The target was a TetR/AcrR family transcriptional regulator from Pseudomonadota. Its site was a largely helical surface centred on an exposed tyrosine and two histidines, with adjoining loops.

Target sequence: MTRLPARYQDRHQESDKSELRRRQVLDAATECFRREGFHGSSIARISKVAGMSPGHIYHYFANKEAIVEAIAERVRDEMAELLLKMEQDRAGGDLVARLTRHTAQVVERNSDPATVGLMLELGAEAARNPAIARILHRTDQAIAQQFCALVDRIGAPAWLDAQELQMRTGMLATVFRGLAMRALLEPDRDQAATARVVDEIVQLLLGER

Starting antibody Fv: VH: QVQLQESGPGLVAPSQSLSITCTVSGFSLTNFMVNWVRQPPGKGLEWLGMIDPEGDTFYNSALKSRLSISKDNSKSQVFLKMNSLHTDDTARYYCARMYKLRLDYWGQGTTLTVSS VL: DIVLTQSPASLSASVGETVTITCRASGNLDKYLAWYQQKQGKSPQLLVYYVSKLEDGVPSRFSGSGSGTQYSLKINSLQPEDFGSYYCQHFDNDVVTFGGGTKLEIK

Modelled complex:
Amino acid sequence: MTRLPARYQDRHQESDKSELRRRQVLDAATECFRREGFHGSSIARISKVAGMSPGHIYHYFANKEAIVEAIAERVRDEMAELLLKMEQDRAGGDLVARLTRHTAQVVERNSDPATVGLMLELGAEAARNPAIARILHRTDQAIAQQFCALVDRIGAPAWLDAQELQMRTGMLATVFRGLAMRALLEPDRDQAATARVVDEIVQLLLGER
Amino acid sequence: QVQLQESGPGLVAPSQSLSITCTVSGFSLTNFMVNWVRQPPGKGLEWLGMIDPEGDTFYNSALKSRLSISKDNSKSQVFLKMNSLHTDDTARYYCARMYKLRLDYWGQGTTLTVSS
Amino acid sequence: DIVLTQSPASLSASVGETVTITCRASGNLDKYLAWYQQKQGKSPQLLVYYVSKLEDGVPSRFSGSGSGTQYSLKINSLQPEDFGSYYCQHFDNDVVTFGGGTKLEIK
């Protein structure tokens, strides 16, 4: 039955165009939040940066909180991709070896002004906006679950029980959030040296004994 | 159970001002635009304006000089004010929720008669 | 600003007939065209959005179509509850525009 391809292709092209426009909004919103803060970034402002009318934004997102939810979804997807790379890394090795081969990439991302500014703006908003707080909480939980699934598939060090592993991975997440704050305070810090010390922390927290 | 309900004065004299309140329930005004639409007796629908989740307002250009839309998110209320009323402003006034560029829920409307 | 012209302004039909109501735009539209039904003495209700998408709960005998400047609402096999007024509506550049309406009456 070959009469489906034309209508099928039309739906796929509309879906692709819609997804591209949705990403255009997310990218514009990320830039606006970084430069002007969450409250300083109106839908009207985001629409200007995106090259769309404000009403067109509301086609994709009901409000700014919905945009934040979509940004959070993108963050979760990016983390899932990174964790998959670590799992499928052909160089192999234990959990620490796999994590430390990717530390420079993670440090670079946590030193990027766009990433840092967005993280800090959303964190500050979460303190007084329950909708944003719930989004950030769910995102943190989802990333923790993704990491735990990676550990289960690779194998945790035998000396770590589940509770201890959870505490140590939480501490590692705290270190990376701290790196983002330090990027504001020390914009010229040596990223390679930072990655080397982070590798020592990873070994301390999750290494074999 | 999304609901919108308009309330207004019913009868107003020419040259006075109109104030109508739209009270909403089942959704937050921080998540949806709300529109005002009127319908003169026996005639079609006329868009008056809207207010978005952030409080920005957009108006029918022909009526803009006489219209003001505002809201109170904490009371779940949207307000329409119209100055310098004429008998031609006699109509049923609706508020309606806009979701992704369509008006998916409407109030029952409230009738305004402008008469001496 | 876009002007929407509906035709016919009124239409008589019998139960079981198929009718088509048209909405002509003064310029090319994008996909943000909707159709509303208003029964006598009631508020409008959304039937169709994005030209051809049925709102939840709307019977499949309703269908929307069109592109460019010409749009249509088709009602197959009219039922007694379908009589009333129909409005097209477009959204662009933060302006909402309604057509003049079509009154559908029982023959």

All structures and binding effects described here were computed, not measured. Numbering runs sequentially along each chain; binder residues are marked VH or VL, and the rest are the target's.

Initially, VH M33, D52 and P53 surrounded Y58, while VH K100 and L101 and VL Y32 and Y50 met H59. VH N31 hydrogen-bonded to N63. Each mutant was built on the incumbent, the best design so far, and compared with it.

## Mutant 1

VH N31Y with VH D56V was predicted to fall far behind the incumbent. VH N31 had hydrogen-bonded to N63, whereas VH D56 only grazed A44. The mutant had no reliable pose, so neither mutation could be singled out.

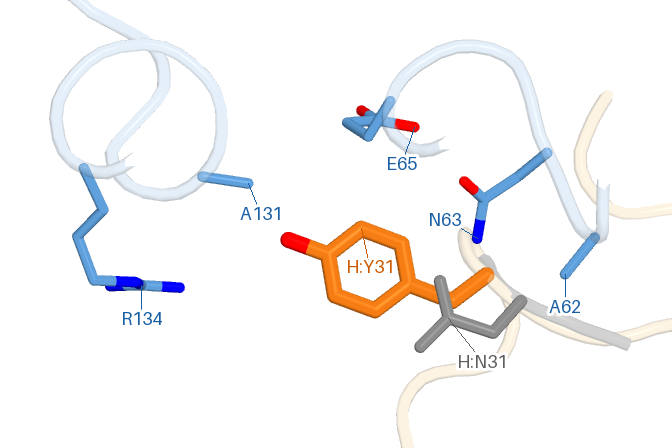
VH N31Y near target A62, N63 and E65, with the old side chain gray, the new one orange and target residues blue. In every panel, a dashed line is a polar contact in that particular model; a bond that most other predictions lack is treated as absent in the text.

## Mutant 2

On this prediction, VH N31D with VH E54P made binding much weaker. No dependable pose emerged. Aspartate lacks the amide donor that VH N31 could offer N63, and proline cannot reproduce the hydrogen bond from VH E54 to the I43 backbone; either might have mattered.

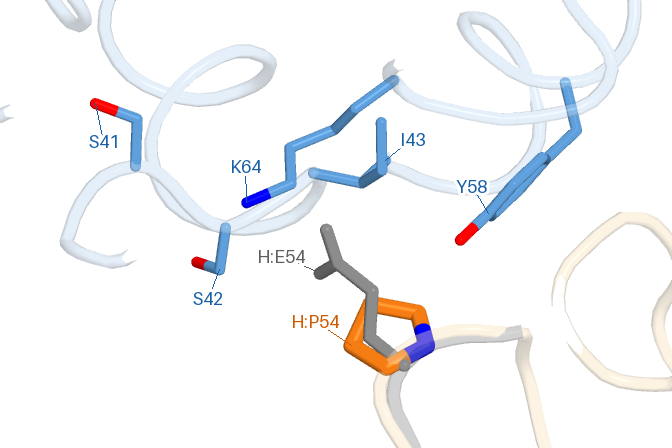
VH E54P, overlaid on the earlier pose, with target S42, I43 and K64.

## Mutant 3

With VH M33R and VH P53E, the binder was predicted to bind far more tightly, and this became the incumbent. Both new side chains still packed against Y58, and the glutamate added a hydrogen bond to it. Arginine's long stem and flat guanidinium plausibly suited the aromatic ring.

The pose also shifted. VH N31 now bonded to N63 through its backbone and gained a bond to E65, and VH Y99 reached A62. VH D52 stopped packing on Y58, and VH E54 lost its bond to I43. The credit could not be divided between the mutations.

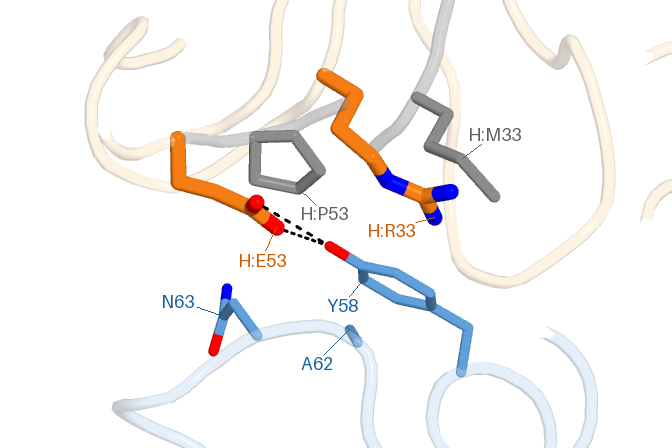
VH P53E and M33R with target Y58, A62 and N63.

## Mutant 4

VH N31D, VH E53D and VL D92Y greatly weakened predicted binding. The pose became uncertain, and all three mutations had put hydrogen bonds at risk. VH D31 could repel E65, the shorter VH D53 might not reach Y58, and VL Y92 removed a carboxylate that had bonded to S53 and the G55 backbone.

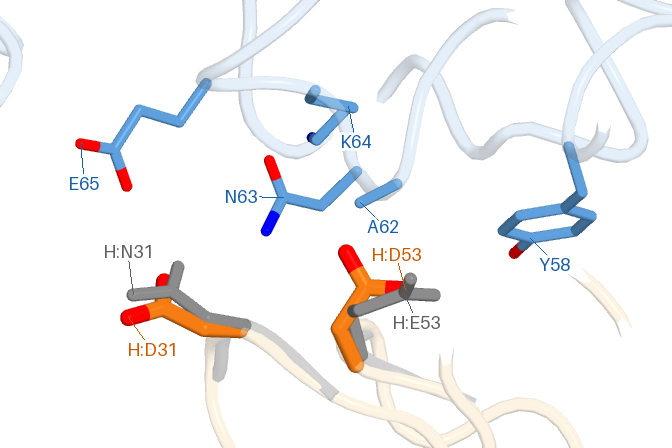
VH E53D and N31D, overlaid on the earlier pose, with target Y58, N63 and E65.

## Mutant 5

The computed effect of VH R33M, VH E53P and VL K31I was a large reduction in binding. The two reversions kept packing on Y58, but the glutamate's hydrogen bond went, and the pose slid back toward the starting arrangement, giving up the E65 and A62 contacts. VL I31 merely brushed H59, where the lysine had made no lasting contact.

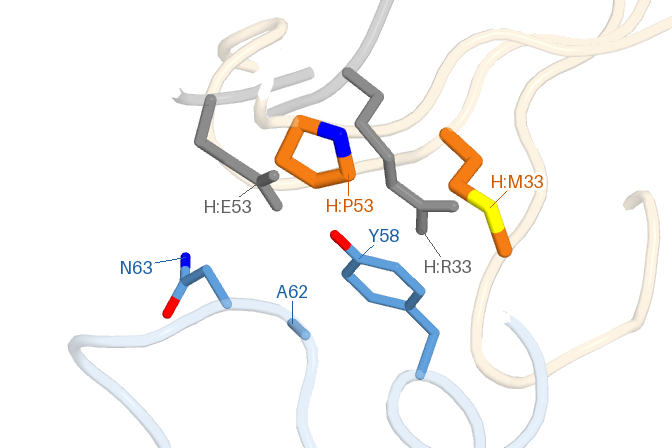
VH E53P and R33M with target Y58, A62 and N63.

## Mutant 6

Carrying VH D52V, VL Y32L and VL Y50V, the binder formed a weaker modelled interaction than the incumbent. VL Y32 had covered G55, H56 and H59 and hydrogen-bonded to H56; leucine kept only G55, a likely source of the loss. VL V50 still met H59, and VH 52 had no lasting contact before or after. VL D30 gained a bond to H56, while VH E53 lost its bond to Y58.

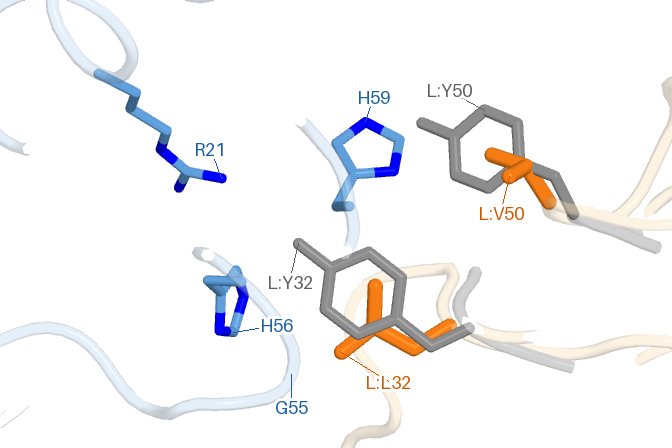
VL Y32L and Y50V with target G55, H56 and H59.

## Mutant 7

VH Y99R, VH K100D and VL Y32F came out far behind the incumbent in the prediction. No convincing pose remained. Both VH residues had packed against A62, and the lysine against Y58 too, a reach that aspartate lacks. Phenylalanine kept the VL Y32 ring but had no hydroxyl to offer H56.

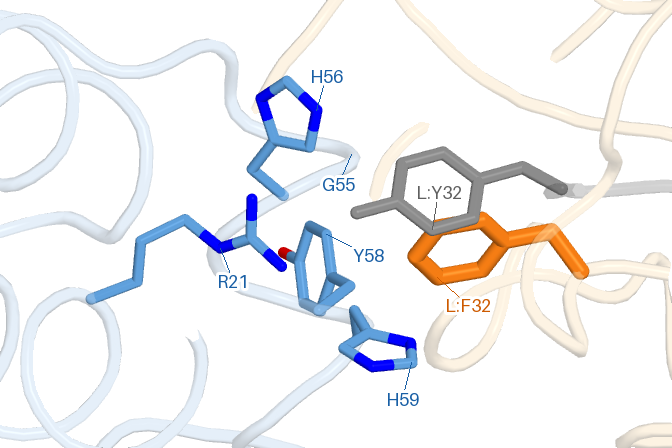
VL Y32F with target G55, H56 and H59.

## Mutant 8

VL Y50F with VL D92H was expected to make binding much weaker. The mutant could not be placed confidently. Phenylalanine retained a ring that could have rested on H59, so I would sooner suspect the loss of the VL D92 carboxylate at S53 and G55, although it was not changed alone.

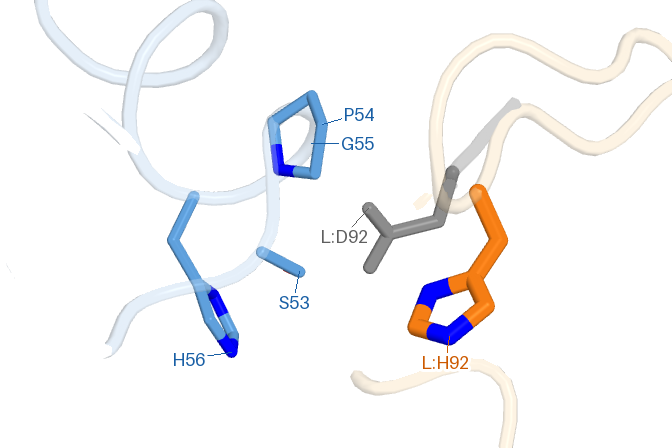
VL D92H, overlaid on the earlier pose, with target S53, P54 and G55.

## Mutant 9

With VH E53P and VL Y50S, the modelled binder appeared to hold the target less tightly. The glutamate had bonded to Y58 and the tyrosine had packed on H59. Neither smaller replacement kept a stable contact, and nothing new compensated.

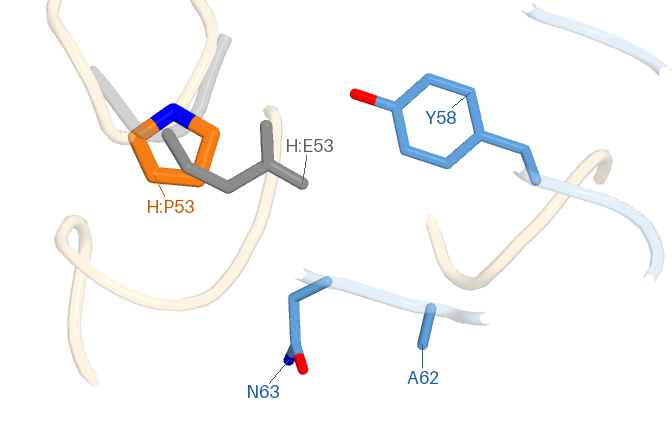
VH E53P with target Y58, A62 and N63.

## Mutant 10

VL Y50G, F91Y and D94Y left predicted binding about as it was, and the incumbent stayed. Glycine gave up H59, and VL Y91 kept G55 but lost Y58. Meanwhile VL Y94 extended that position's contact from P54 to A44 and Y58, and VH K100 reached F61. The new packing may have offset these losses and smaller ones at VL D30 and D92.

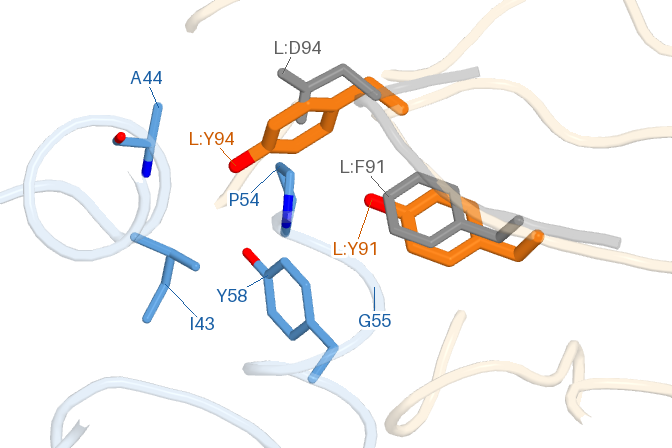
VL F91Y and D94Y with target A44, P54, G55 and Y58.

## Mutant 11

What VH R33M with VL K31I did to computed binding was reduce it sharply. The pose was unreliable even with VH E53 retained. Since VL K31 had no persistent target contact, losing the arginine against Y58 seemed the likelier cause, though both mutants restoring methionine also carried VL K31I.

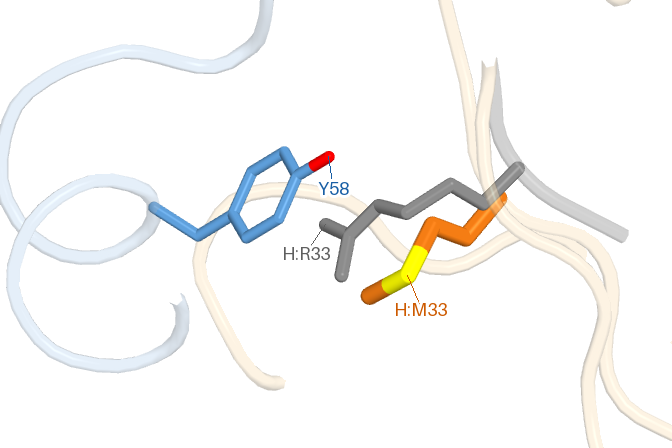
VH R33M with target Y58.

## Mutant 12

Carrying VH K100F, VL D30E and VL K31D, the binder made a weaker predicted interaction. Phenylalanine left Y58 and spread across H59, Y60, F61 and A62. VL E30 still packed on H56, and VL 31 remained out of contact. Broader packing evidently did not suffice, and the contacts did not clearly explain the loss.

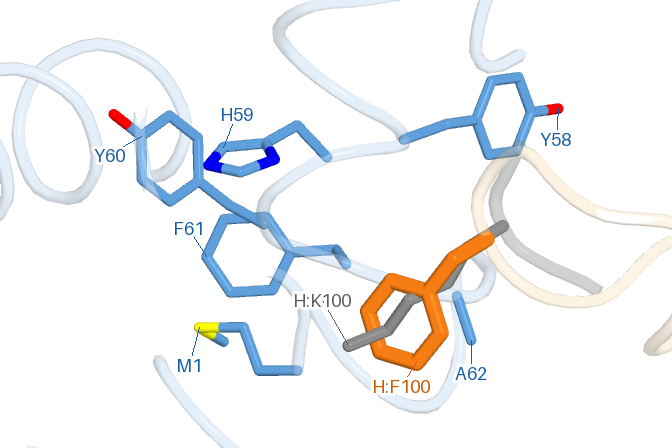
VH K100F with target Y58, H59, Y60, F61 and A62.

## Mutant 13

VH R33Y, VH K100D and VL N93H were predicted to trail the incumbent by a wide margin. No trustworthy pose was found. VL N93 had only skimmed S53, P54 and G55, so replacing both long, basic VH side chains against Y58 was the more plausible cause.

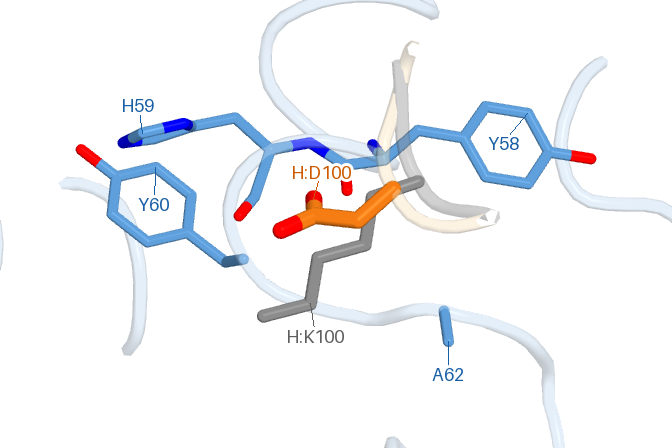
VH K100D, overlaid on the earlier pose, with target Y58 and A62.

## Mutant 14

On this prediction, VH K100R, VL Y50E and VL D94S made binding weaker. Arginine preserved the packing on Y58 and A62 and added hydrogen bonds to the H59 and Y60 backbone. VL E50 still met H59, but VL S94 nearly lost P54, and VL D92 stopped packing on G55. The thinner VL contacts may have outweighed the new bonds.

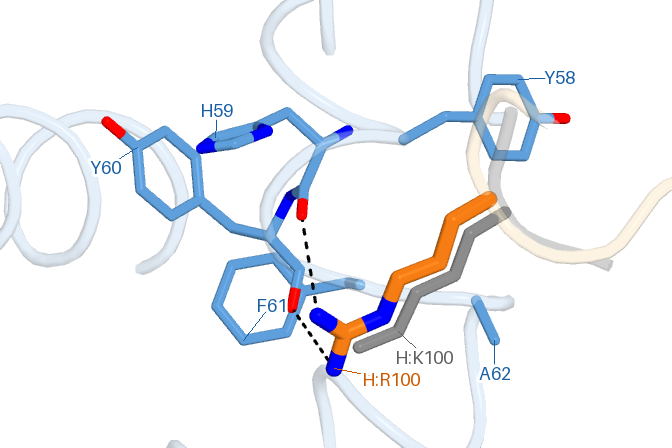
VH K100R with target Y58, H59, Y60 and A62.

## Mutant 15

With VH N31Y, VH E53P and VL D94Q, the binder was predicted to bind more tightly, and this became the incumbent. VH Y31 kept the backbone bond to N63 and traded the E65 hydrogen bond for packing across A62, N63 and E65. VL Q94 still rested on P54. VH P53 left Y58 and only grazed N63, while VH E54 lost its S42 contact and K64 salt bridge.

The tyrosine's broad contact may have paid for those losses. VH N31Y had fared poorly in mutant 1, but with VH D56V and without VH R33, so its value probably depended on context.

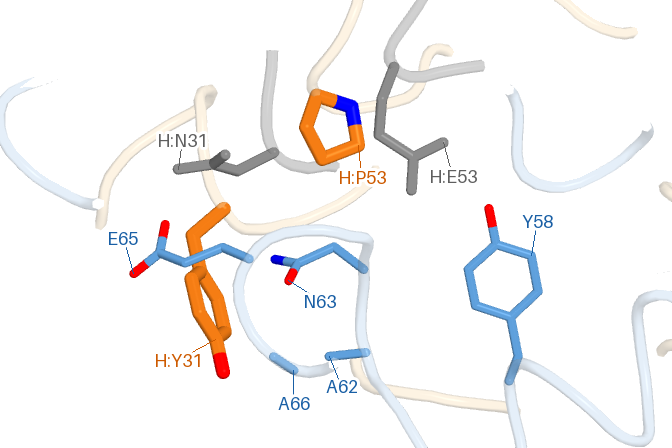
VH N31Y and E53P with target Y58, A62, N63 and E65.

## What the predictions favored

Mutant 15 was the best overall, with a confidently modelled interface and far better predicted binding than the start. Its net mutations were VH N31Y, VH M33R and VL D94Q.

Final design: VH: QVQLQESGPGLVAPSQSLSITCTVSGFSLTYFRVNWVRQPPGKGLEWLGMIDPEGDTFYNSALKSRLSISKDNSKSQVFLKMNSLHTDDTARYYCARMYKLRLDYWGQGTTLTVSS VL: DIVLTQSPASLSASVGETVTITCRASGNLDKYLAWYQQKQGKSPQLLVYYVSKLEDGVPSRFSGSGSGTQYSLKINSLQPEDFGSYYCQHFDNQVVTFGGGTKLEIK

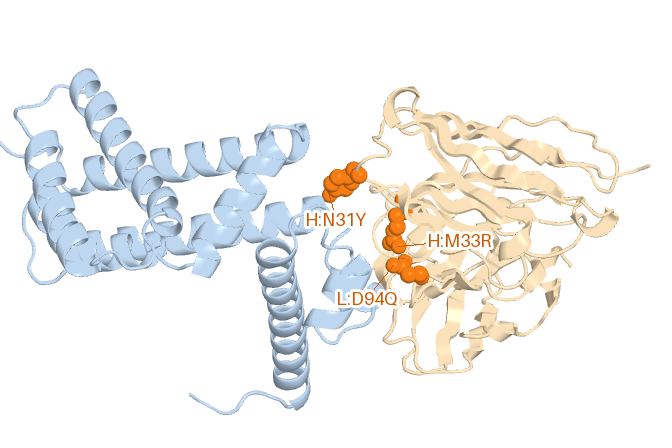
The final complex, with the target pale blue, the binder pale orange and side chains differing from the start as orange spheres.

Although no mutation was tested alone, the predictions favored enclosing Y58 with arginine at VH 33, supported by VH L101 and VL F91. Along A62 to E65, they favored tyrosine at VH 31 with its backbone bond to N63, and VH Y99 and K100 against A62. Around G55, they favored keeping tyrosine at VL 32 to cover both histidines and bond to H56, and aspartate at VL 92 to bond to S53 and the G55 backbone.

VH E53 and VL Y50 could each be given up when packing grew elsewhere, and VL 94 accommodated glutamine or tyrosine against P54. The predictions argued against aspartate at VH 31 or 100, rings at VL 92, and replacing VH R33 or VL Y32.